# Side-chain choices in a minibinder for a DUF3168 protein

The target is a DUF3168 domain-containing protein, possibly just one domain of it. Its binding site spans several strands and the neighbouring helices and loops.

Target sequence: MTESDLFHLLSPVLPSQVFPYVAPQEEPAITPPWLIFSFYDIDEDVLSGQASTMTQIQIDVYAKTPDMARDIRAKALLAIQVLAPVNIVRKQDYEPDTSLYRATIECQVWQ

The starting binder, 83 residues long: GSSSKKKGRSFFNRIMHTLSRKKYEKLKNNPELFEKFAGKIAEEIAKQLEKLGYKAENITIEARLVDEPGKKPELVFSIRVRN

All structures and shifts in binding are computed by a model that assesses predicted interfaces; none is measured. Each variant is made from the incumbent, the best design so far, and compared with it. Changes carry forward only when a variant becomes the incumbent. Residues belong to the binder unless marked as the target's.

## 1. K6E, K26E, F37T

In the first helix, K26 hydrogen-bonds to the backbone of target L47. In the second, F37 rests against target I42, V46 and L47. Loop residue K6 has no lasting partner.

Predicted binding is weaker. None of the new residues holds onto the target, and K23, L27 and L33 lose contacts too. Threonine is probably too small to cover the hydrophobic patch, although the charge reversals may contribute.

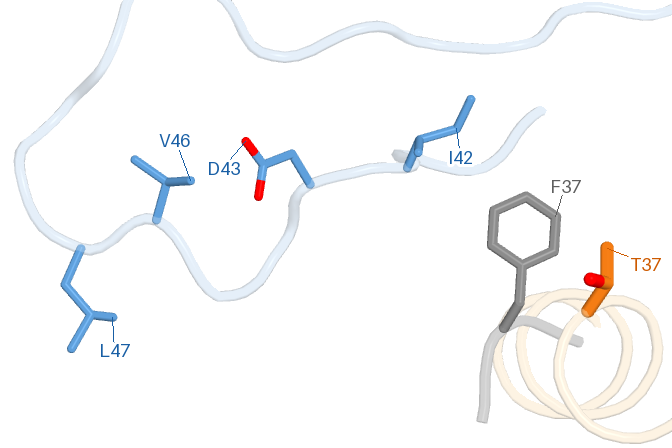
F37T beside target I42, D43, V46 and L47, with the old side chain gray, the new one orange and target residues blue. Dashes in these pictures mark polar contacts in a single prediction; the discussion ignores those that don't recur across predictions.

## 2. F12S, E44Q

F12, in the first strand, only grazes the target. E44, in the second helix, lies against target Y40 and D41 and hydrogen-bonds to the aspartate's backbone, bringing two negative charges close.

This variant is expected to be a stronger binder and becomes the incumbent. Q44 keeps those contacts without the charge, while S12 makes no stable contact. Relief of repulsion is the likely reason, though the two changes are not tested separately.

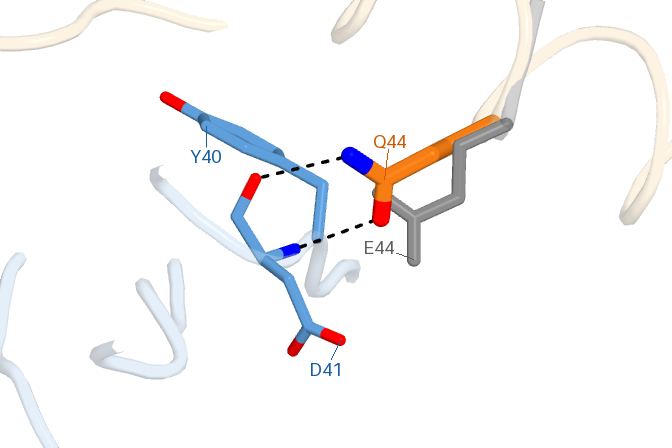
E44Q with target Y40 and D41.

## 3. T18Y, F37Y

T18, in the first strand, hydrogen-bonds to target K91 and E106 and also reaches that glutamate through its backbone. F37 covers target I42, V46 and L47.

With both tyrosines, predicted binding is much weaker. Y37 retains its packing. Y18 keeps the backbone bond and leans on target V89, K91 and E106, but the side-chain hydrogen bonds disappear, suggesting that bulk is a poor substitute for a well-placed hydroxyl.

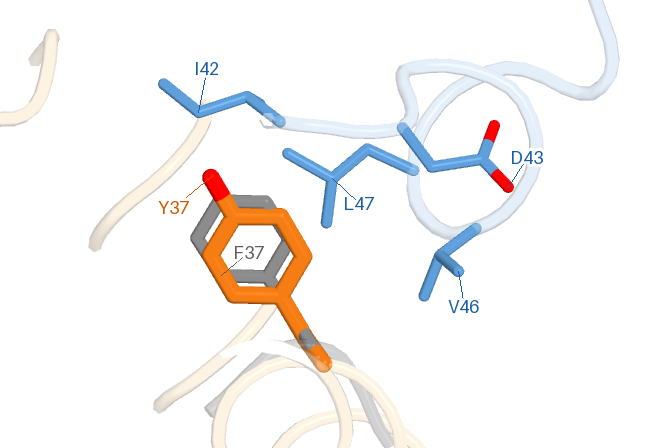
F37Y among target I42, D43, V46 and L47.

## 4. S10I, H17L, G70R

Along the first strand, S10 brushes target Q25, while H17 hydrogen-bonds to target Y40 and Q56 and touches target I42. G70 lies in a loop with no steady contact.

Predicted binding is stronger, and all three changes carry forward. I10 pairs backbone to backbone with target Q25 and touches target E26; R9 and S12 gain hydrogen bonds to the same loop. L17 nestles against target I42 and Q56, and R70 stays free. Better loop pairing, a nonpolar fit at 17, or both could account for the gain.

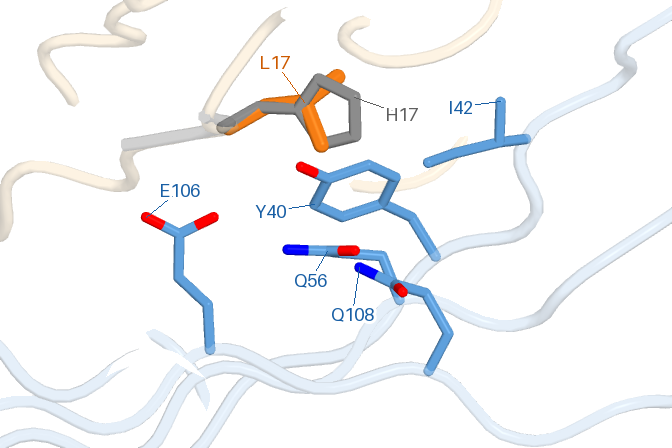
H17L with target Y40, I42 and Q56.

## 5. R9W, L27Y

R9, in the first strand, hydrogen-bonds to the backbone of target E26, E27 and P28. L27, in the first helix, touches target L47.

The result is expected to be a weaker binder. Neither aromatic residue finds a steady partner, and K23 and K26 also let go of target L47. A rigid indole presumably cannot reproduce arginine's reach and multiple donors, and tyrosine may fit poorly at 27.

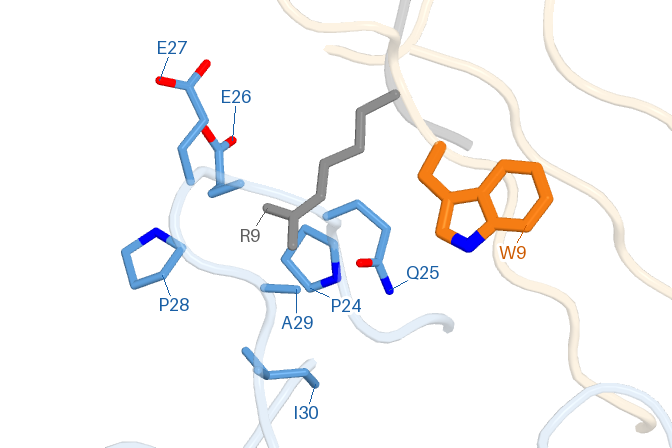
R9W beside the target stretch from P24 to I30.

## 6. K5R, L49S

K5 is a loop residue without a regular contact. L49, in the second helix, sits against target V22.

Here predicted binding is much weaker. R5 remains unengaged, S49 only skims target Y21, and R9, I10 and S12 lose hydrogen bonds to the target's loop. The leucine may provide hydrophobic support that keeps this region aligned.

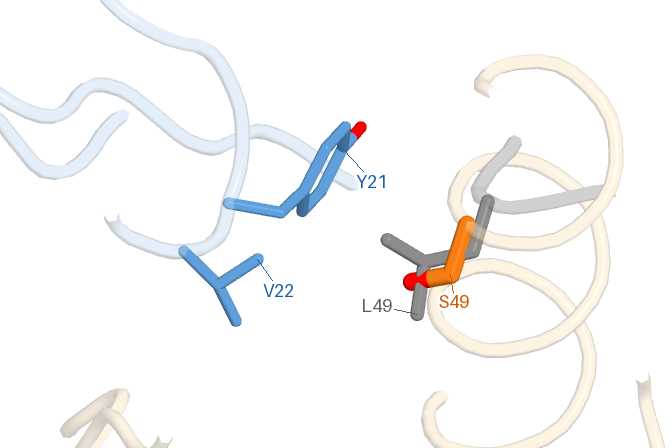
L49S near target Y21 and V22.

## 7. I10S, T18S, Q44E

Two changes restore starting residues, and the third removes a methyl group. I10 pairs with the backbone of target Q25, T18 bonds to target K91 and E106, and Q44 contacts target Y40 and D41.

The combination has weaker predicted binding. S18 preserves threonine's hydrogen bonds, but S10 loses the backbone pairing and E44 again places a negative charge beside target D41. The reversions therefore look the likelier cause.

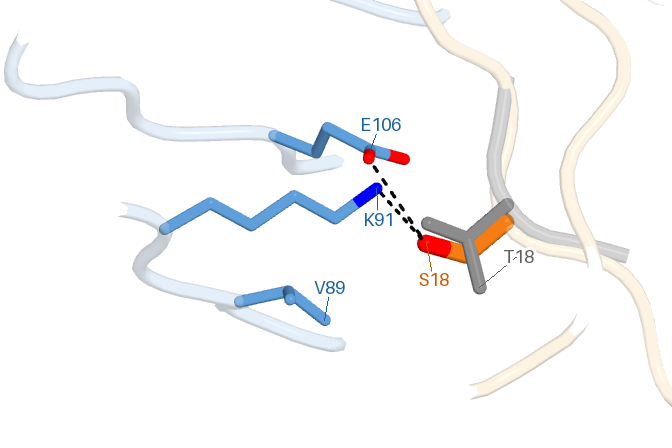
T18S with target V89, K91 and E106.

## 8. T18N, L52W

T18 links target K91 and E106, while L52, in the second helix, rests on target P20.

A much weaker binder is expected. W52 spreads across target E3, P20 and Y21, but N18 bonds only to target K91. Losing both bonds to target E106 plausibly outweighs the extra packing, though the large tryptophan may carry its own cost.

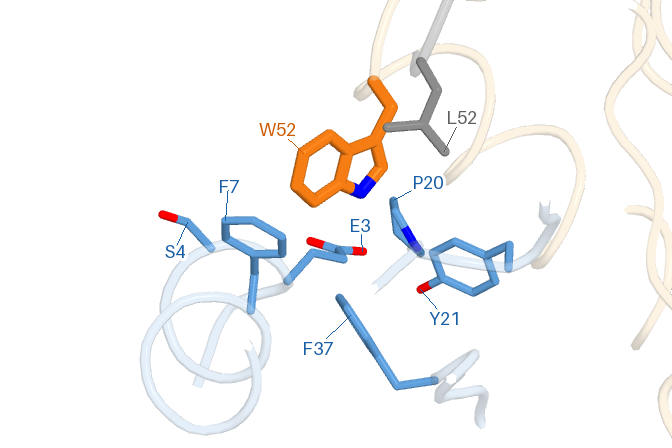
L52W with nearby target residues, including E3, P20 and Y21.

## 9. I15A, L33E, I41P

I15, in the first strand, contacts target S38, Y40 and Q58. In the second helix, L33 touches target V46 and L47, and I41 meets target Y40.

Predicted binding becomes much weaker. A15 scarcely reaches the target, E33 loses the hydrophobic patch, and hydrogen bonds to the target's loop disappear. P41 still touches target Y40, but proline tends to disrupt helices. Any of the three could be responsible.

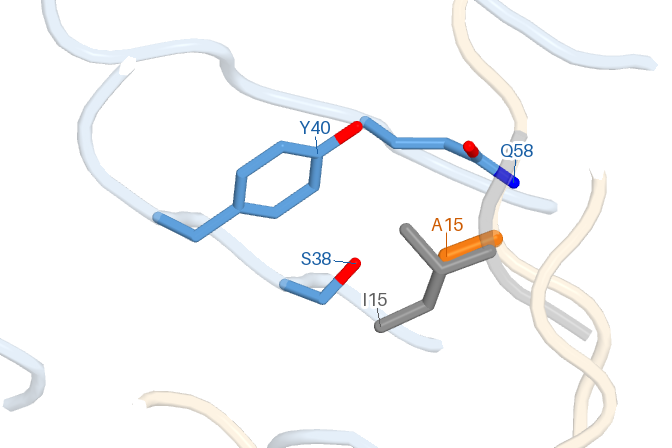
I15A facing target S38, Y40 and Q58.

## 10. N13I, Q48K

N13, in the first strand, hydrogen-bonds to the backbone of target Y21 and touches target V22 and I36. Q48, in the second helix, lies against target Y21.

Predicted binding is stronger, making this the incumbent. I13 sits on target V22. K48 keeps its packing and adds a salt bridge to target E3 and a hydrogen bond to target Y21. These bonds may explain the gain, but the pose also shifts and sheds some loop contacts, so neither change can take sole credit.

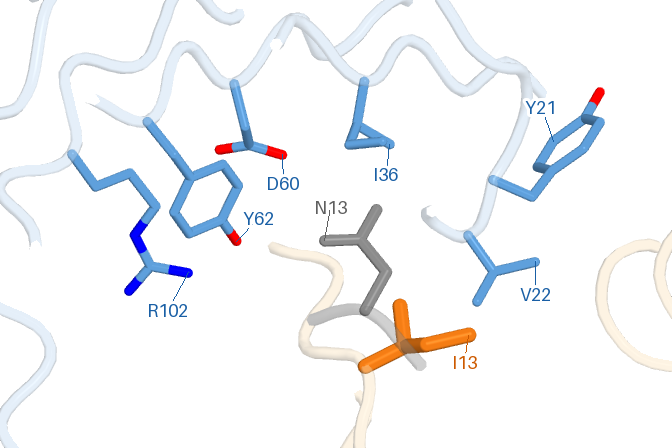
N13I with surrounding target residues, including Y21, V22 and I36.

## 11. L17Q, K48Q

L17 fits against target I42 and Q56, and K48 bonds to target E3 and Y21.

The double glutamine variant is expected to be a weaker binder. Q17 gains a hydrogen bond to target Y40 but leaves target I42. Q48 still touches target Y21, without either of lysine's bonds. The new hydrogen bond apparently cannot repay the lost packing and charge pairing.

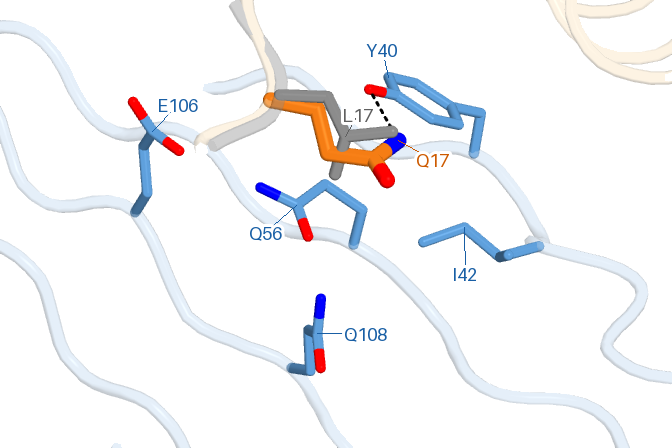
L17Q beside target Y40, I42 and Q56.

## 12. M16G, L17I, K48N

The backbone of strand residue M16 hydrogen-bonds to target Q58. L17 touches target I42 and Q56, and K48 engages target E3 and Y21.

Against the incumbent, predicted binding is weaker. I17 keeps leucine's partners, but G16 loses the backbone bond, perhaps because glycine loosens the strand. N48 bonds to target Y21 without a salt bridge. K51 now pairs with target E3, seemingly too little to compensate.

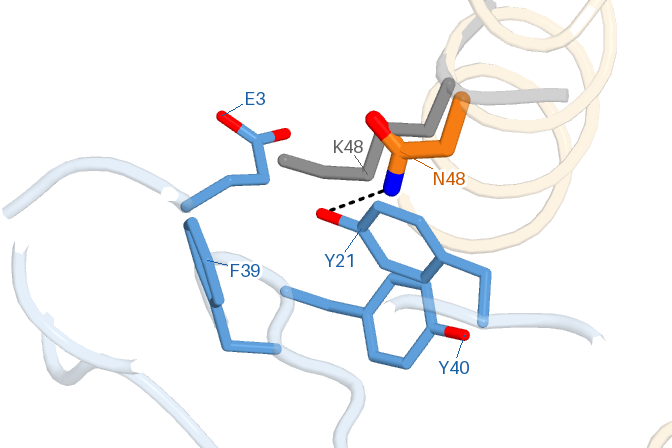
K48N with target E3, Y21, F39 and Y40.

## 13. L17I, Q44Y

L17 contacts target I42 and Q56. Q44 lies along target Y40 and D41, bonding to the latter's backbone.

This pair makes predicted binding much weaker. Y44 keeps the packing but not the hydrogen bond, I17 loses target I42, and K48 loses its bond to target Y21. Since I17 retains both partners in variant 12, the bulky tyrosine is the likelier source of disruption.

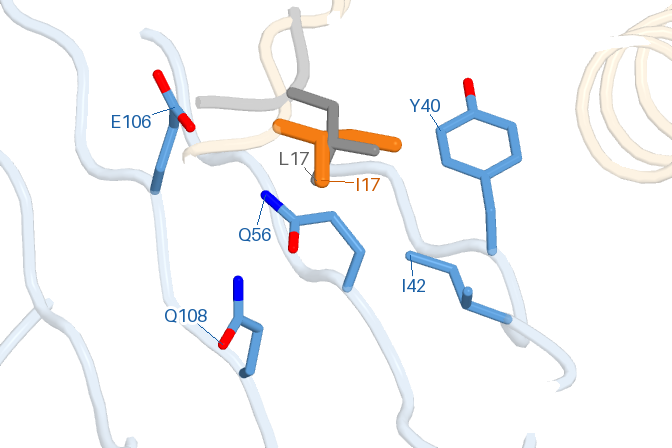
L17I near target Y40, I42 and Q56.

## 14. S3Y, F11H

S3, in the N-terminal loop, has no settled contact. F11, in the first strand, lies on target V22 and Q25.

Weaker binding is predicted. Y3 finds no partner, and H11 hydrogen-bonds to target Q25 but gives up target V22. A more polar ring probably suits that valine less well.

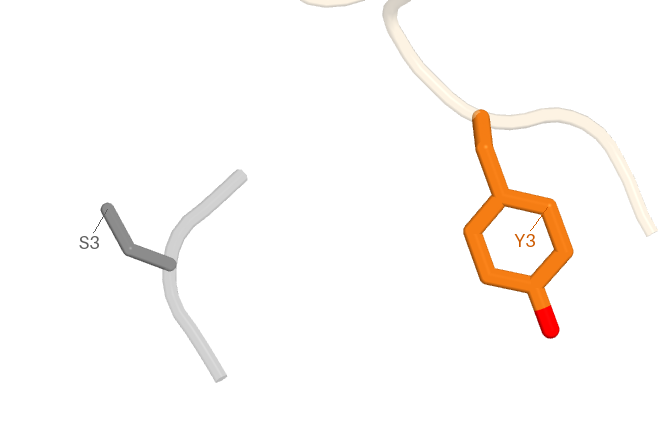
S3Y, with the old binder laid onto the new pose and no target residue close enough to draw.

## 15. I41K, E74D

I41 presses on target Y40. E74, in the third strand, forms a salt bridge with target K91 while lying near the like charge of target E106.

The variant is expected to be a much weaker binder. Its placement on the target is too uncertain for contacts to explain the result. Burying a charge at 41 or shortening the acid's reach at 74 are only possibilities.

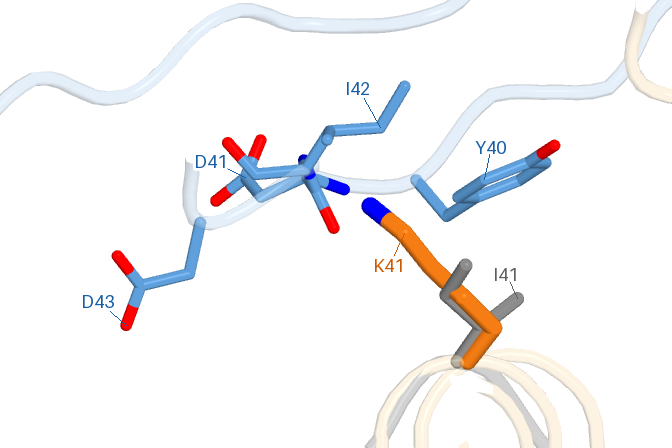
I41K laid onto the incumbent's pose, beside target Y40, D41, I42 and D43.

## 16. T18L, K72V

T18 touches target V89 and bonds to target K91 and E106. Loop residue K72 makes only glancing contact with target V89.

Predicted binding is far weaker. L18 still meets that valine but loses all of threonine's hydrogen bonds to the target, and V72 has no stable contact. Together with variants 3 and 8, this suggests that the target's charged pair favors a small hydroxyl-bearing neighbour.

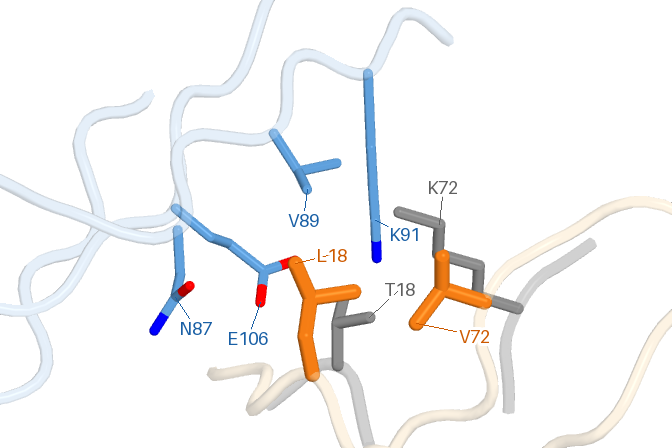
T18L and K72V with target N87, V89, K91 and E106.

## 17. F11Y, I15S

Both changes lie in the first strand, where F11 covers target V22 and Q25, and I15 meets target Y40.

The expectation is a weaker binder. Y11 retains only target Q25, and S15 just brushes target Y40 and Q58. Reduced hydrophobic contact is the probable reason, echoing histidine at 11 and alanine at 15.

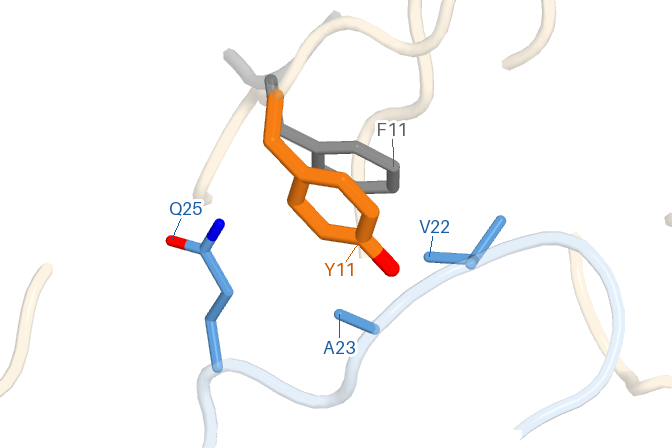
F11Y next to target V22, A23 and Q25.

## 18. K6N, I41Y, K48I

K6 lightly touches target E27, I41 rests on target Y40, and K48 bonds to target E3 and Y21.

Predicted binding ends up much weaker. N6 gains a hydrogen bond to the backbone of target Q25, and Y41 still meets target Y40. I48 lies against target Y21 and Y40 but cannot make lysine's bonds, and T18 loses its bond to target K91. These polar losses, perhaps with crowding at 41, likely outweigh the new contacts.

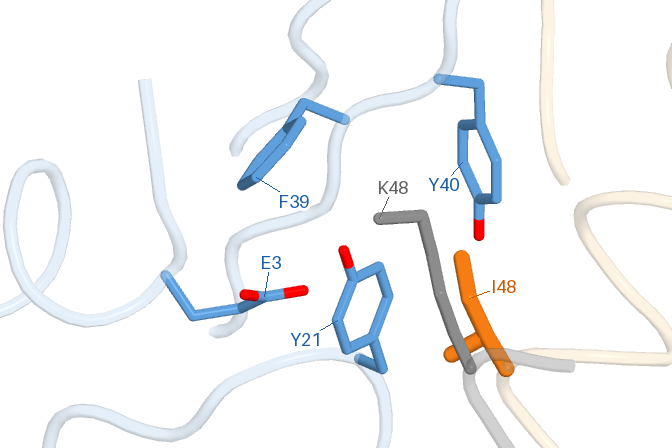
K48I among target E3, Y21, F39 and Y40.

## What the target wants from a binder

The best design is variant 10, expected to be a much stronger binder than the start. It carries S10I, F12S, N13I, H17L, E44Q, Q48K and G70R.

Final sequence: GSSSKKKGRIFSIRIMLTLSRKKYEKLKNNPELFEKFAGKIAEQIAKKLEKLGYKAENITIEARLVDEPRKKPELVFSIRVRN

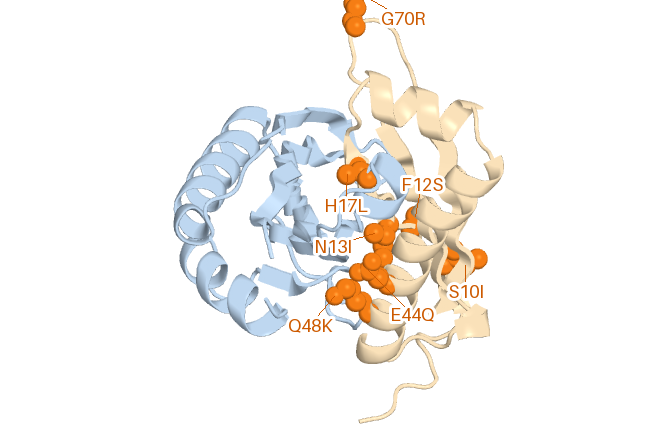
The final complex, with the target pale blue, the binder pale orange and side chains that differ from the start as orange spheres.

Because every variant combines changes, preferences at single positions are inferences. Along the first strand, the predictions favor nonpolar side chains: F11 and I13 against target V22, I15 against target Y40, and L17 against target I42. The backbone at 14 and 16 bonds to target Q58. Position 18 suits a small hydroxyl-bearing residue, with threonine linking target K91 and E106, while E74 pairs with the same lysine.

In the helices, the predictions favor hydrophobic cover from L27, L33 and F37 over the patch formed by target I42, V46 and L47, with I41 on target Y40 and leucine kept at 49. Polar residues complement the target's acids: a neutral amide at 44 beside target D41, and lysines at 23, 40 and 48 opposite target E44, D43 and E3, respectively.

The predictions disfavor shrinking the hydrophobic residues or making them polar, putting glycine in the strand or proline in the helix, placing an acid or a bulky ring at 44, and removing the charge at 48. Larger aromatics offer no shortcut, since extra packing does not appear to replace well-placed hydrogen bonds.